# Side-chain swaps in a nanobody against succinate dehydrogenase assembly factor 2

The target was succinate dehydrogenase assembly factor 2 from an unclassified Acuticoccus, possibly a single domain of it: MSGTTRSSANLAPRRKRLIFQAWHRGTREMDLLMGMFTDEHIDTFTDAELTEFETLLNVPDTVLYRWITEQDEVPDNHRCAILDKIISFHKSRVP

The starting binder was a 112-residue nanobody: EVQLVESGGGLVQAGGSLRLSCVASGILTDDNMLAWYRQPPGNERDWVATILEDLIKYADSVKGRFTVSRDNAKNTLYLQMNSLEPEDTATYYCWDHDRRIWGQGTLVTVSS

In silico complex, binder last:
């Protein structure tokens, strides 16, 4: 299980703490989904995108998971580019 | 290239304690995201605990019984395991998330 494409060794502390948050959601499925998404994308987020992502990570997982799996509509005030990327990432992992 | 070597595993009675060590061949600092995982016989590798700076998180199954710590001067990650139960039987691995490397594992067997 070696990470051959991404390393967090050179990331700013803010980005590392977000990786920590993403991997420790509380269920295996959310840990893998959010953790892997964050590992892949965190080094390319702008400061504005980091702020958007931090806000999204504070949404309760019972709500967030239903948005990501498209079981509930995302409210307009929570629709954002980062969430759209997460939804796409989830769909690419699920047959 | 950094390598991780776990030690301290063994056979222990239920209710007992063990302390595992994971020694890194490279330099560890507080901003290294390090973790313990375990693989019970015949099962997938499960997350146990993670440490990053002063942030520490534990799996619900071990919270209150296990304590992770690090000693950067010794390049060592520790797992103190108390009140061990038979379901804690597993090979324990340390994981360096930053470098994406695993240790070789150390076997812990908890007898009833």
């Amino acid at each position: 299980m070696s990470g051959t494409t991404r390393s967090s060794a050179n990331l700013a502390p803010r980005r590392k703490r977000l990786i920590f948050q993403a991997w420790h959601r509380g269920t295996r499925e959310m840990d893998l989904l959010m953790g892997m998404f964050t590992d892949e994308h965190i080094d390319t987020f702008t400061d504005a995108e980091l702020t958007e992502f931090e806000t999204l990570l504070n949404v309760p997982d019972t709500v967030l998971y239903r948005w990501i799996t498209e079981q509930d509509e995302v409210p307009d005030n929570h629709r954002c580019a980062i969430l759209d990327k997460i939804i796409s990432f989830h769909k690419s992992r699920v047959p | 290239e950094v390598q991780l070597v776990e030690s301290g595993g063994g056979l222990v009675q239920a209710g007992g304690s063990l302390r595992l060590s994971c020694v890194a061949s490279g330099i560890l600092t507080d901003d290294n995201m390090l973790a313990w995982y375990r693989q019970p016989p015949g099962n997938e590798r499960d997350w146990v605990a993670t440490i990053l700076e002063d942030l520490i998180k534990y799996a619900d199954s071990v919270k209150g019984r296990f304590t992770v710590s690090r000693d950067n001067a010794k390049n060592t990650l520790y797992l103190q395991m108390n009140s061990l139960e038979p379901e804690d039987t597993a090979t324990y691995y340390c994981w360096d998330h930053d470098r994406r490397i695993w240790g070789q594992g150390t076997l812990v067997t908890v007898s009833s």

Numbering runs sequentially along each chain, without an antibody scheme. The site on the target comprised helical residues Pro13, Lys16, Arg17, Ile19, Phe20, Trp23, Arg28 and Asp39, and loop residues Ser7, Ser8, Ala9 and His24. The binder's CDR2 initially covered target Phe20 and His24, while its CDR3 reached Ser8, Trp23 and Asp39.

All structures and binding effects were computed, not measured. Each round modified the best design so far, called the parent.

## Round 1: Glu53Asp

I'd call Glu53Asp neutral for predicted binding. In CDR2, Glu53 had formed a salt bridge with target Arg17, which the shorter aspartate only grazed. That bridge may therefore have contributed little, and the parent stayed.

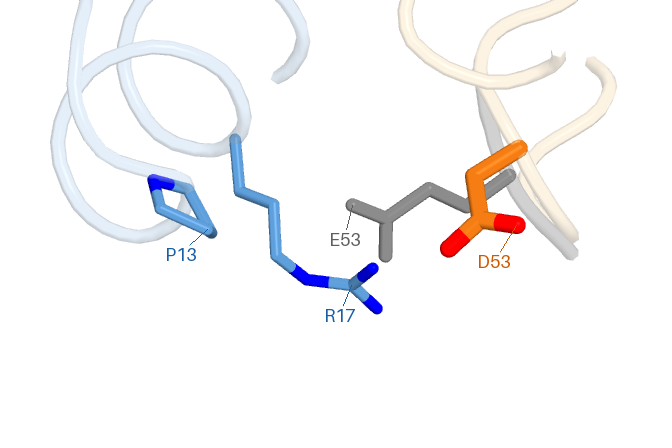
Glu53Asp beside target Pro13 and Arg17, with the old side chain gray, the new one orange and target residues blue. Dashes in these pictures mark polar contacts in a single prediction; the description keeps to bonds found in a majority of the models.

## Round 2: Leu28Ile and Glu53Trp

Leu28Ile with Glu53Trp appeared to improve predicted binding. Binder position 28, in CDR1, made no consistent contact before or after. Trp53 traded the salt bridge for packing against target Pro13, Lys16 and Arg17, while binder Leu55 lost touch with Arg17.

Lysine and arginine have long hydrocarbon stems that an indole ring can lie against. This could explain the gain, though neither swap was tested alone. Both were carried into the new parent.

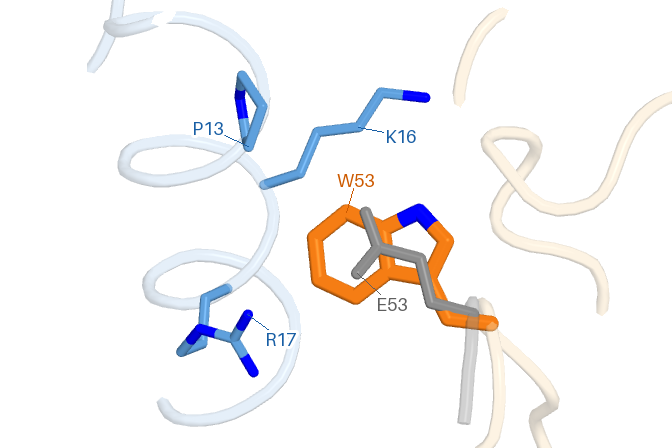
Glu53Trp with target Pro13, Lys16 and Arg17.

## Round 3: Leu55Phe and Arg100Pro

The Leu55Phe and Arg100Pro variant was predicted to be a weaker binder than the parent. In CDR2, Phe55 kept leucine's contact with target Phe20 and added Arg17. In CDR3, proline gave up Arg100's packing and salt bridge with target Asp39, and binder His97 shifted its packing from target Trp23 to Ile19. The lost charge pair or a stiffened loop may have outweighed the added contact.

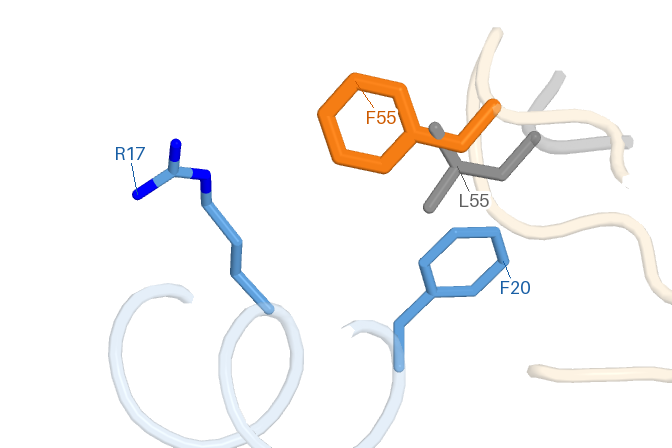
Leu55Phe with target Arg17 and Phe20.

## Round 4: Lys57Arg and His97Tyr

Carrying Lys57Arg and His97Tyr, the binder was expected to be weaker than its parent. Arg57, in CDR2, still lay against target Phe20 and His24, and added a hydrogen bond to the His24 backbone. Tyr97, in CDR3, stayed on target Trp23 but lost histidine's packing and hydrogen bond with Asp39. The smaller imidazole may be better shaped to serve both partners.

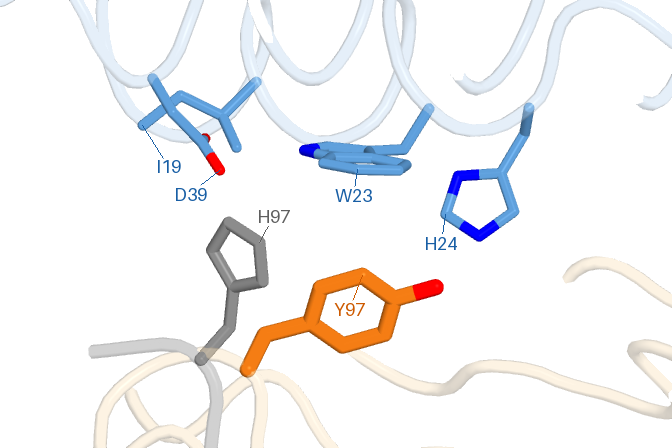
His97Tyr among target Ile19, Trp23, His24 and Asp39.

## Round 5: Thr50Asp and Ile56Leu

Bearing Thr50Asp and Ile56Leu, both in CDR2, the binder was modelled to bind far less strongly. Like threonine, Asp50 rested against target Phe20 and His24 and hydrogen-bonded to His24. Binder residue 56 only brushed Phe20 in either form. The contacts did not explain the drop, although burying a charge beside an aromatic ring can be costly.

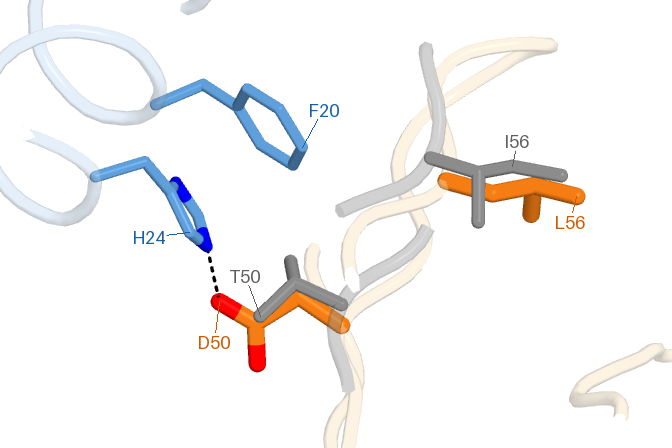
Thr50Asp and Ile56Leu near target Phe20 and His24.

## Round 6: Thr50Asn and Leu55Tyr

I'd call Thr50Asn with Leu55Tyr a heavy loser for predicted binding. Both original residues had leaned on target Phe20, and Thr50 had also engaged His24. The variant could not be placed reliably on the target, so its contacts were unknown. Two larger side chains might have crowded Phe20.

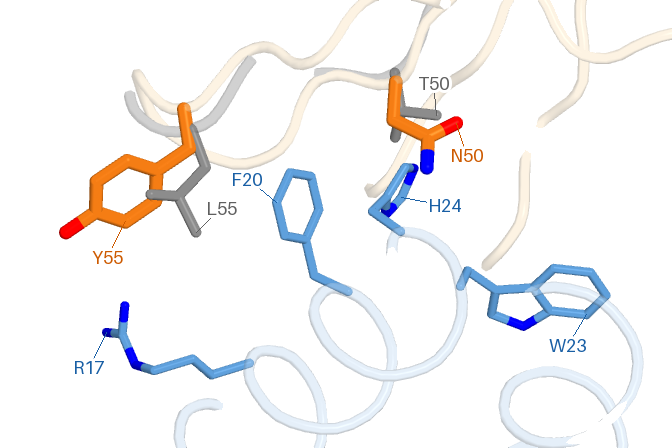
Thr50Asn and Leu55Tyr, laid onto the parent's pose, with target Arg17, Phe20, Trp23 and His24.

## Round 7: Asn32Glu and Trp53Gln

Asn32Glu with Trp53Gln appeared to impair predicted binding severely. CDR1 residue 32 hardly met target Lys16, even with a complementary charge. Gln53 replaced tryptophan's packing on target Pro13, Lys16 and Arg17 with a hydrogen bond to Arg17, which binder Leu55 touched again. The result suggested that this patch favored a broad ring, though Glu32 may have shared the blame.

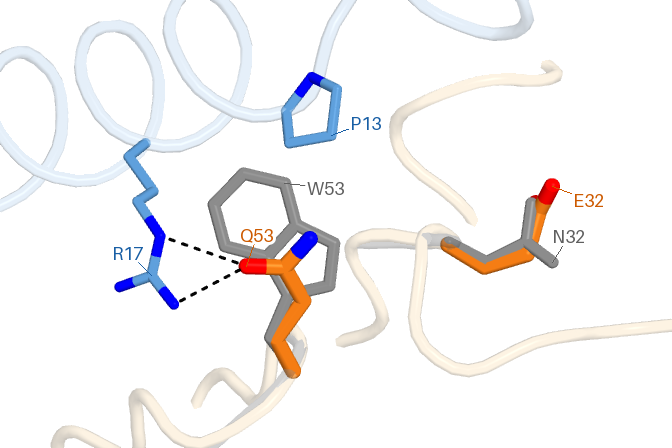
Trp53Gln and Asn32Glu near target Pro13 and Arg17, with the parent laid onto the new pose.

## Round 8: Thr50Arg and Leu52Ser

The Thr50Arg and Leu52Ser variant was computed to be much the weaker binder. In the parent, Thr50 had sat against target Phe20 and His24, and Leu52, also in CDR2, against Lys16 and Phe20. No trustworthy pose emerged. Arginine added bulk and charge while serine removed hydrophobic surface, and either could have hurt.

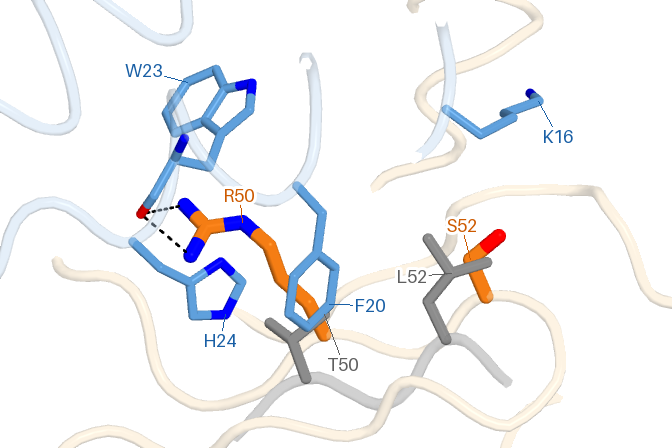
Thr50Arg and Leu52Ser with target Lys16, Phe20, Trp23 and His24.

## Round 9: Asp31Trp and Thr50Val

Carrying Asp31Trp and Thr50Val, the binder was predicted to be far weaker than the parent. Asp31, in CDR1, had made a backbone hydrogen bond to target Lys16. Valine resembles threonine in shape but cannot make its side-chain hydrogen bond to target His24. With the pose uncertain, that change could not be separated from the bulk added at binder position 31.

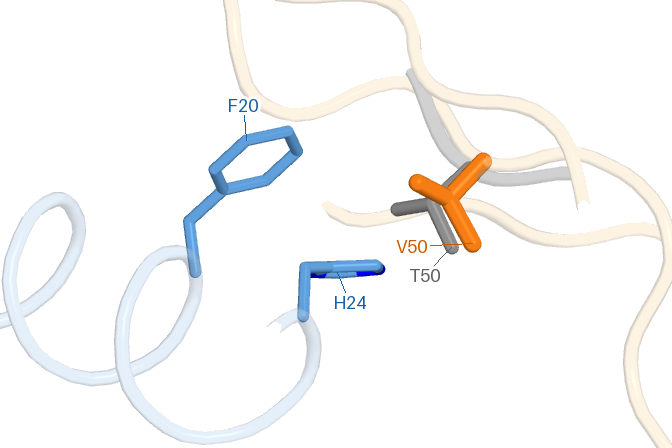
Thr50Val, laid onto the parent's pose, beside target Phe20 and His24.

## Round 10: Leu52Ile and Trp53Glu

Bearing Leu52Ile and Trp53Glu, the binder was expected to bind much less strongly. Again the complex was too uncertain to read. Glutamate removed the ring that had covered target Pro13, Lys16 and Arg17. Isoleucine, which branches closer to the backbone than leucine, may also have fitted target Lys16 and Phe20 poorly.

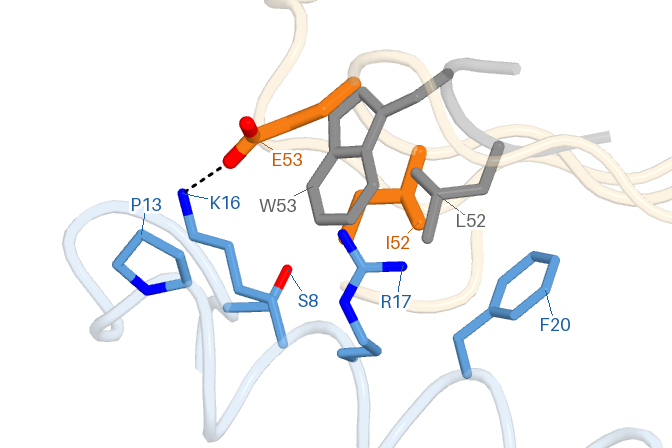
Leu52Ile and Trp53Glu with target Ser8, Pro13, Lys16, Arg17 and Phe20.

## Round 11: Asp31Glu and Met33Trp

I'd call the CDR1 pair Asp31Glu and Met33Trp a large loss for predicted binding. Glu31 preserved the backbone hydrogen bond to target Lys16. Trp33 kept methionine's contacts with target Ile19, Phe20 and Trp23, and added Lys16 and His24.

However, binder His97 lost its packing on Trp23 and its hydrogen bond to Asp39, and binder Arg100 lost its salt bridge there. The bulky ring may have gained contacts at CDR3's expense.

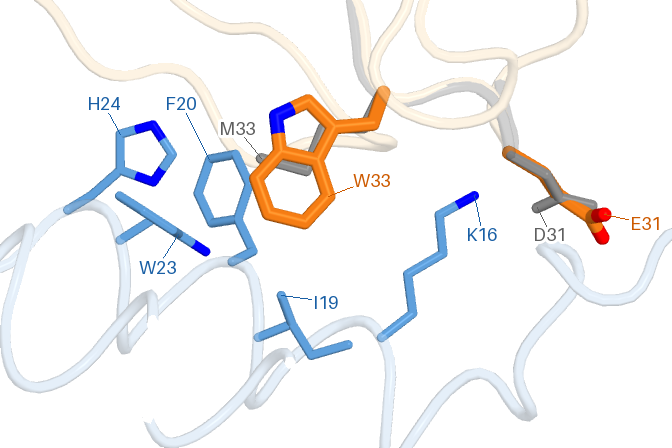
Met33Trp and Asp31Glu with target Lys16, Ile19, Phe20, Trp23 and His24, the parent laid onto the new pose.

## Round 12: Leu52Tyr

Leu52Tyr appeared to impair predicted binding sharply. Tyrosine retained leucine's packing on target Lys16 and Phe20 and reached Arg17, and binder Asp31 gained a salt bridge to Lys16. But binder Trp53 came away from Pro13, Lys16 and Arg17, suggesting that the neighboring rings competed for space.

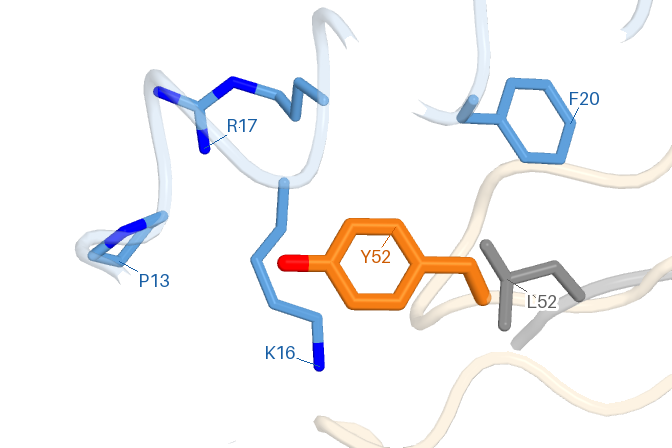
Leu52Tyr with target Pro13, Lys16, Arg17 and Phe20.

## Round 13: Thr50Asn and Arg100Tyr

The Thr50Asn and Arg100Tyr variant was modelled as far weaker than the parent. Asn50 kept its contact with target Phe20 and the hydrogen bond to His24, but no longer packed on His24. Tyr100 offered target Asp39 a hydrogen bond in place of arginine's packing and salt bridge.

Binder Lys57 also left His24 and hydrogen-bonded to the backbones of target Phe20 and Trp23, while framework Trp47 gained a hydrogen bond to His24. These new bonds apparently did not compensate.

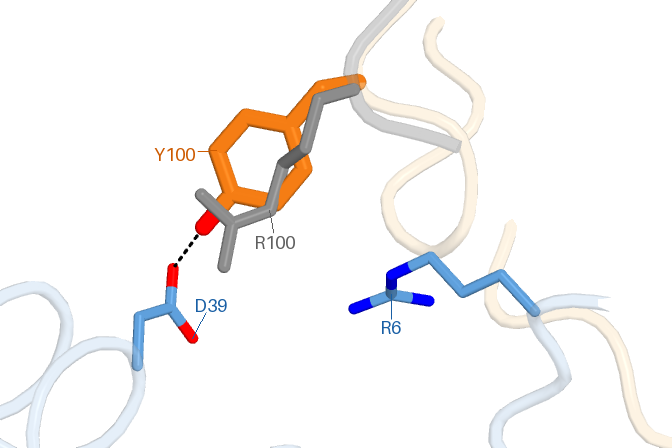
Arg100Tyr with target Arg6 and Asp39.

## Round 14: Leu52Phe

Carrying Leu52Phe, the binder was predicted to fall far below the parent. Like tyrosine, phenylalanine added target Arg17 to Lys16 and Phe20, while binder Trp53 lost its hold on Pro13, Lys16 and Arg17. This pointed to the ring itself, rather than tyrosine's hydroxyl, as the likely problem.

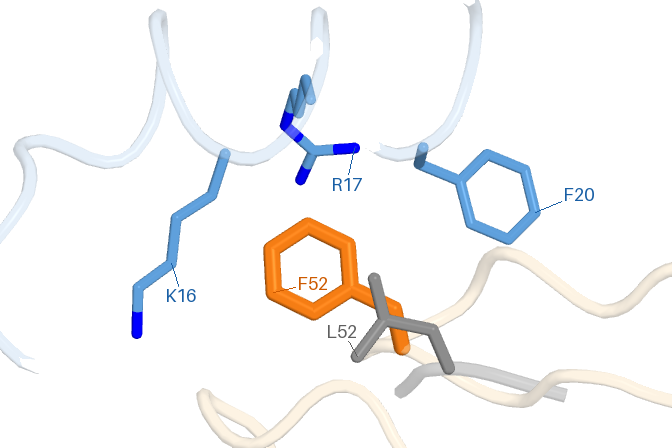
Leu52Phe with target Lys16, Arg17 and Phe20.

## Round 15: Thr50Met

Bearing Thr50Met, the binder was computed to bind far less strongly. Methionine still touched target Phe20 and His24 but lost the hydrogen bond, and framework Glu44 gained packing on target Arg28. Aspartate and asparagine had kept that bond in variants that also fared badly, so this position probably needed threonine's compact shape as well as its hydroxyl.

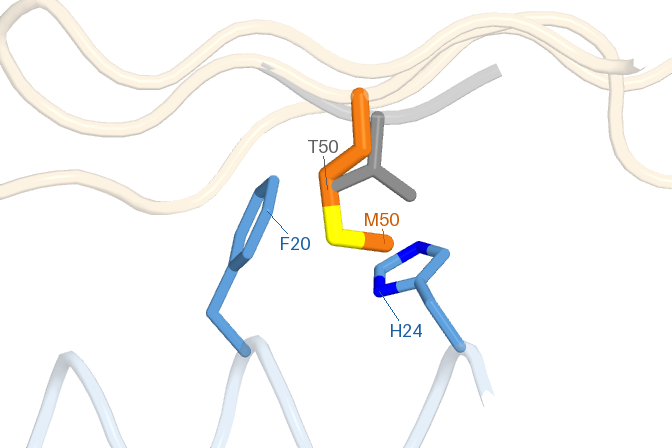
Thr50Met with target Phe20 and His24.

## Round 16: Asp98Trp

I'd call Asp98Trp a winner for predicted binding. In CDR3, Asp98 had formed a salt bridge with target Lys16, whereas tryptophan spread across Ser8, Ala9, Lys16 and Ile19. Binder Asp31 lost its backbone hydrogen bond to Lys16. Covering this partly hydrophobic patch seemed to outweigh both polar losses, and the swap was kept.

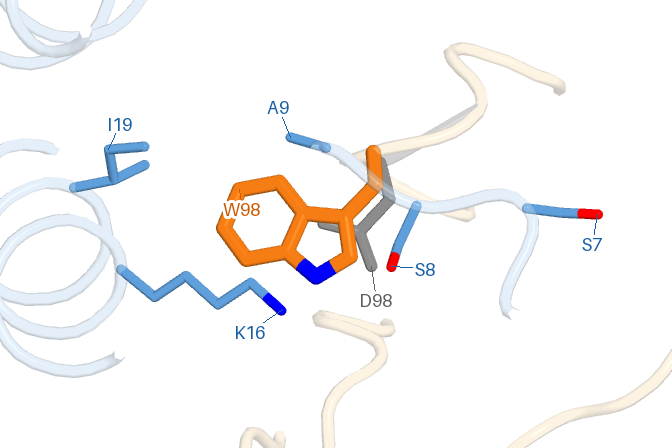
Asp98Trp with target Ser7, Ser8, Ala9, Lys16 and Ile19, the parent laid onto the new pose.

## What this target wants from a binder

The best design carried Leu28Ile, Glu53Trp and Asp98Trp. It had a confidently modelled interface and was predicted to bind far better than the start: EVQLVESGGGLVQAGGSLRLSCVASGIITDDNMLAWYRQPPGNERDWVATILWDLIKYADSVKGRFTVSRDNAKNTLYLQMNSLEPEDTATYYCWDHWRRIWGQGTLVTVSS

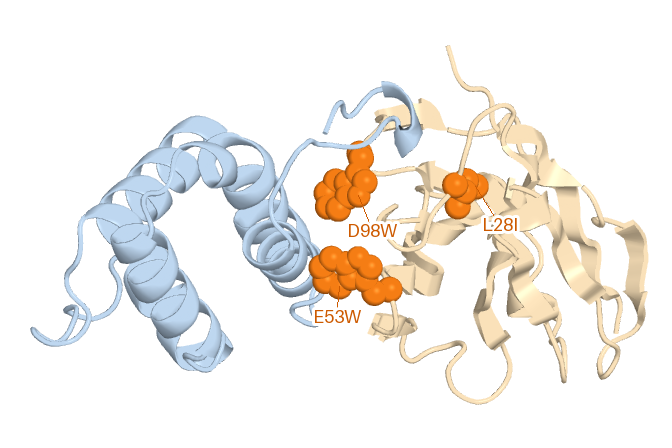
The final complex, with the target pale blue, the binder pale orange and side chains that differ from the start as orange spheres.

The predictions favored a close fit around target Phe20 and His24. Binder Met33, Leu52 and Leu55 supplied medium-sized hydrophobic side chains against Phe20, Lys57 lay across both rings, and Trp47 met His24. Binder position 50 suited a small, branched hydrogen-bonding residue, since every variant without threonine fared far worse. His97 linked target Trp23 and Asp39.

On either side of target Lys16, the predictions favored tryptophans over acidic residues: binder Trp53 against Pro13 and Arg17, and Trp98 against Ser8, Ala9 and Ile19.

They argued against aromatic rings at binder position 52 and, less certainly, extra bulk at 33 or replacing His97 or Arg100, all tested only in pairs. Added contacts tended not to help when neighboring residues lost theirs.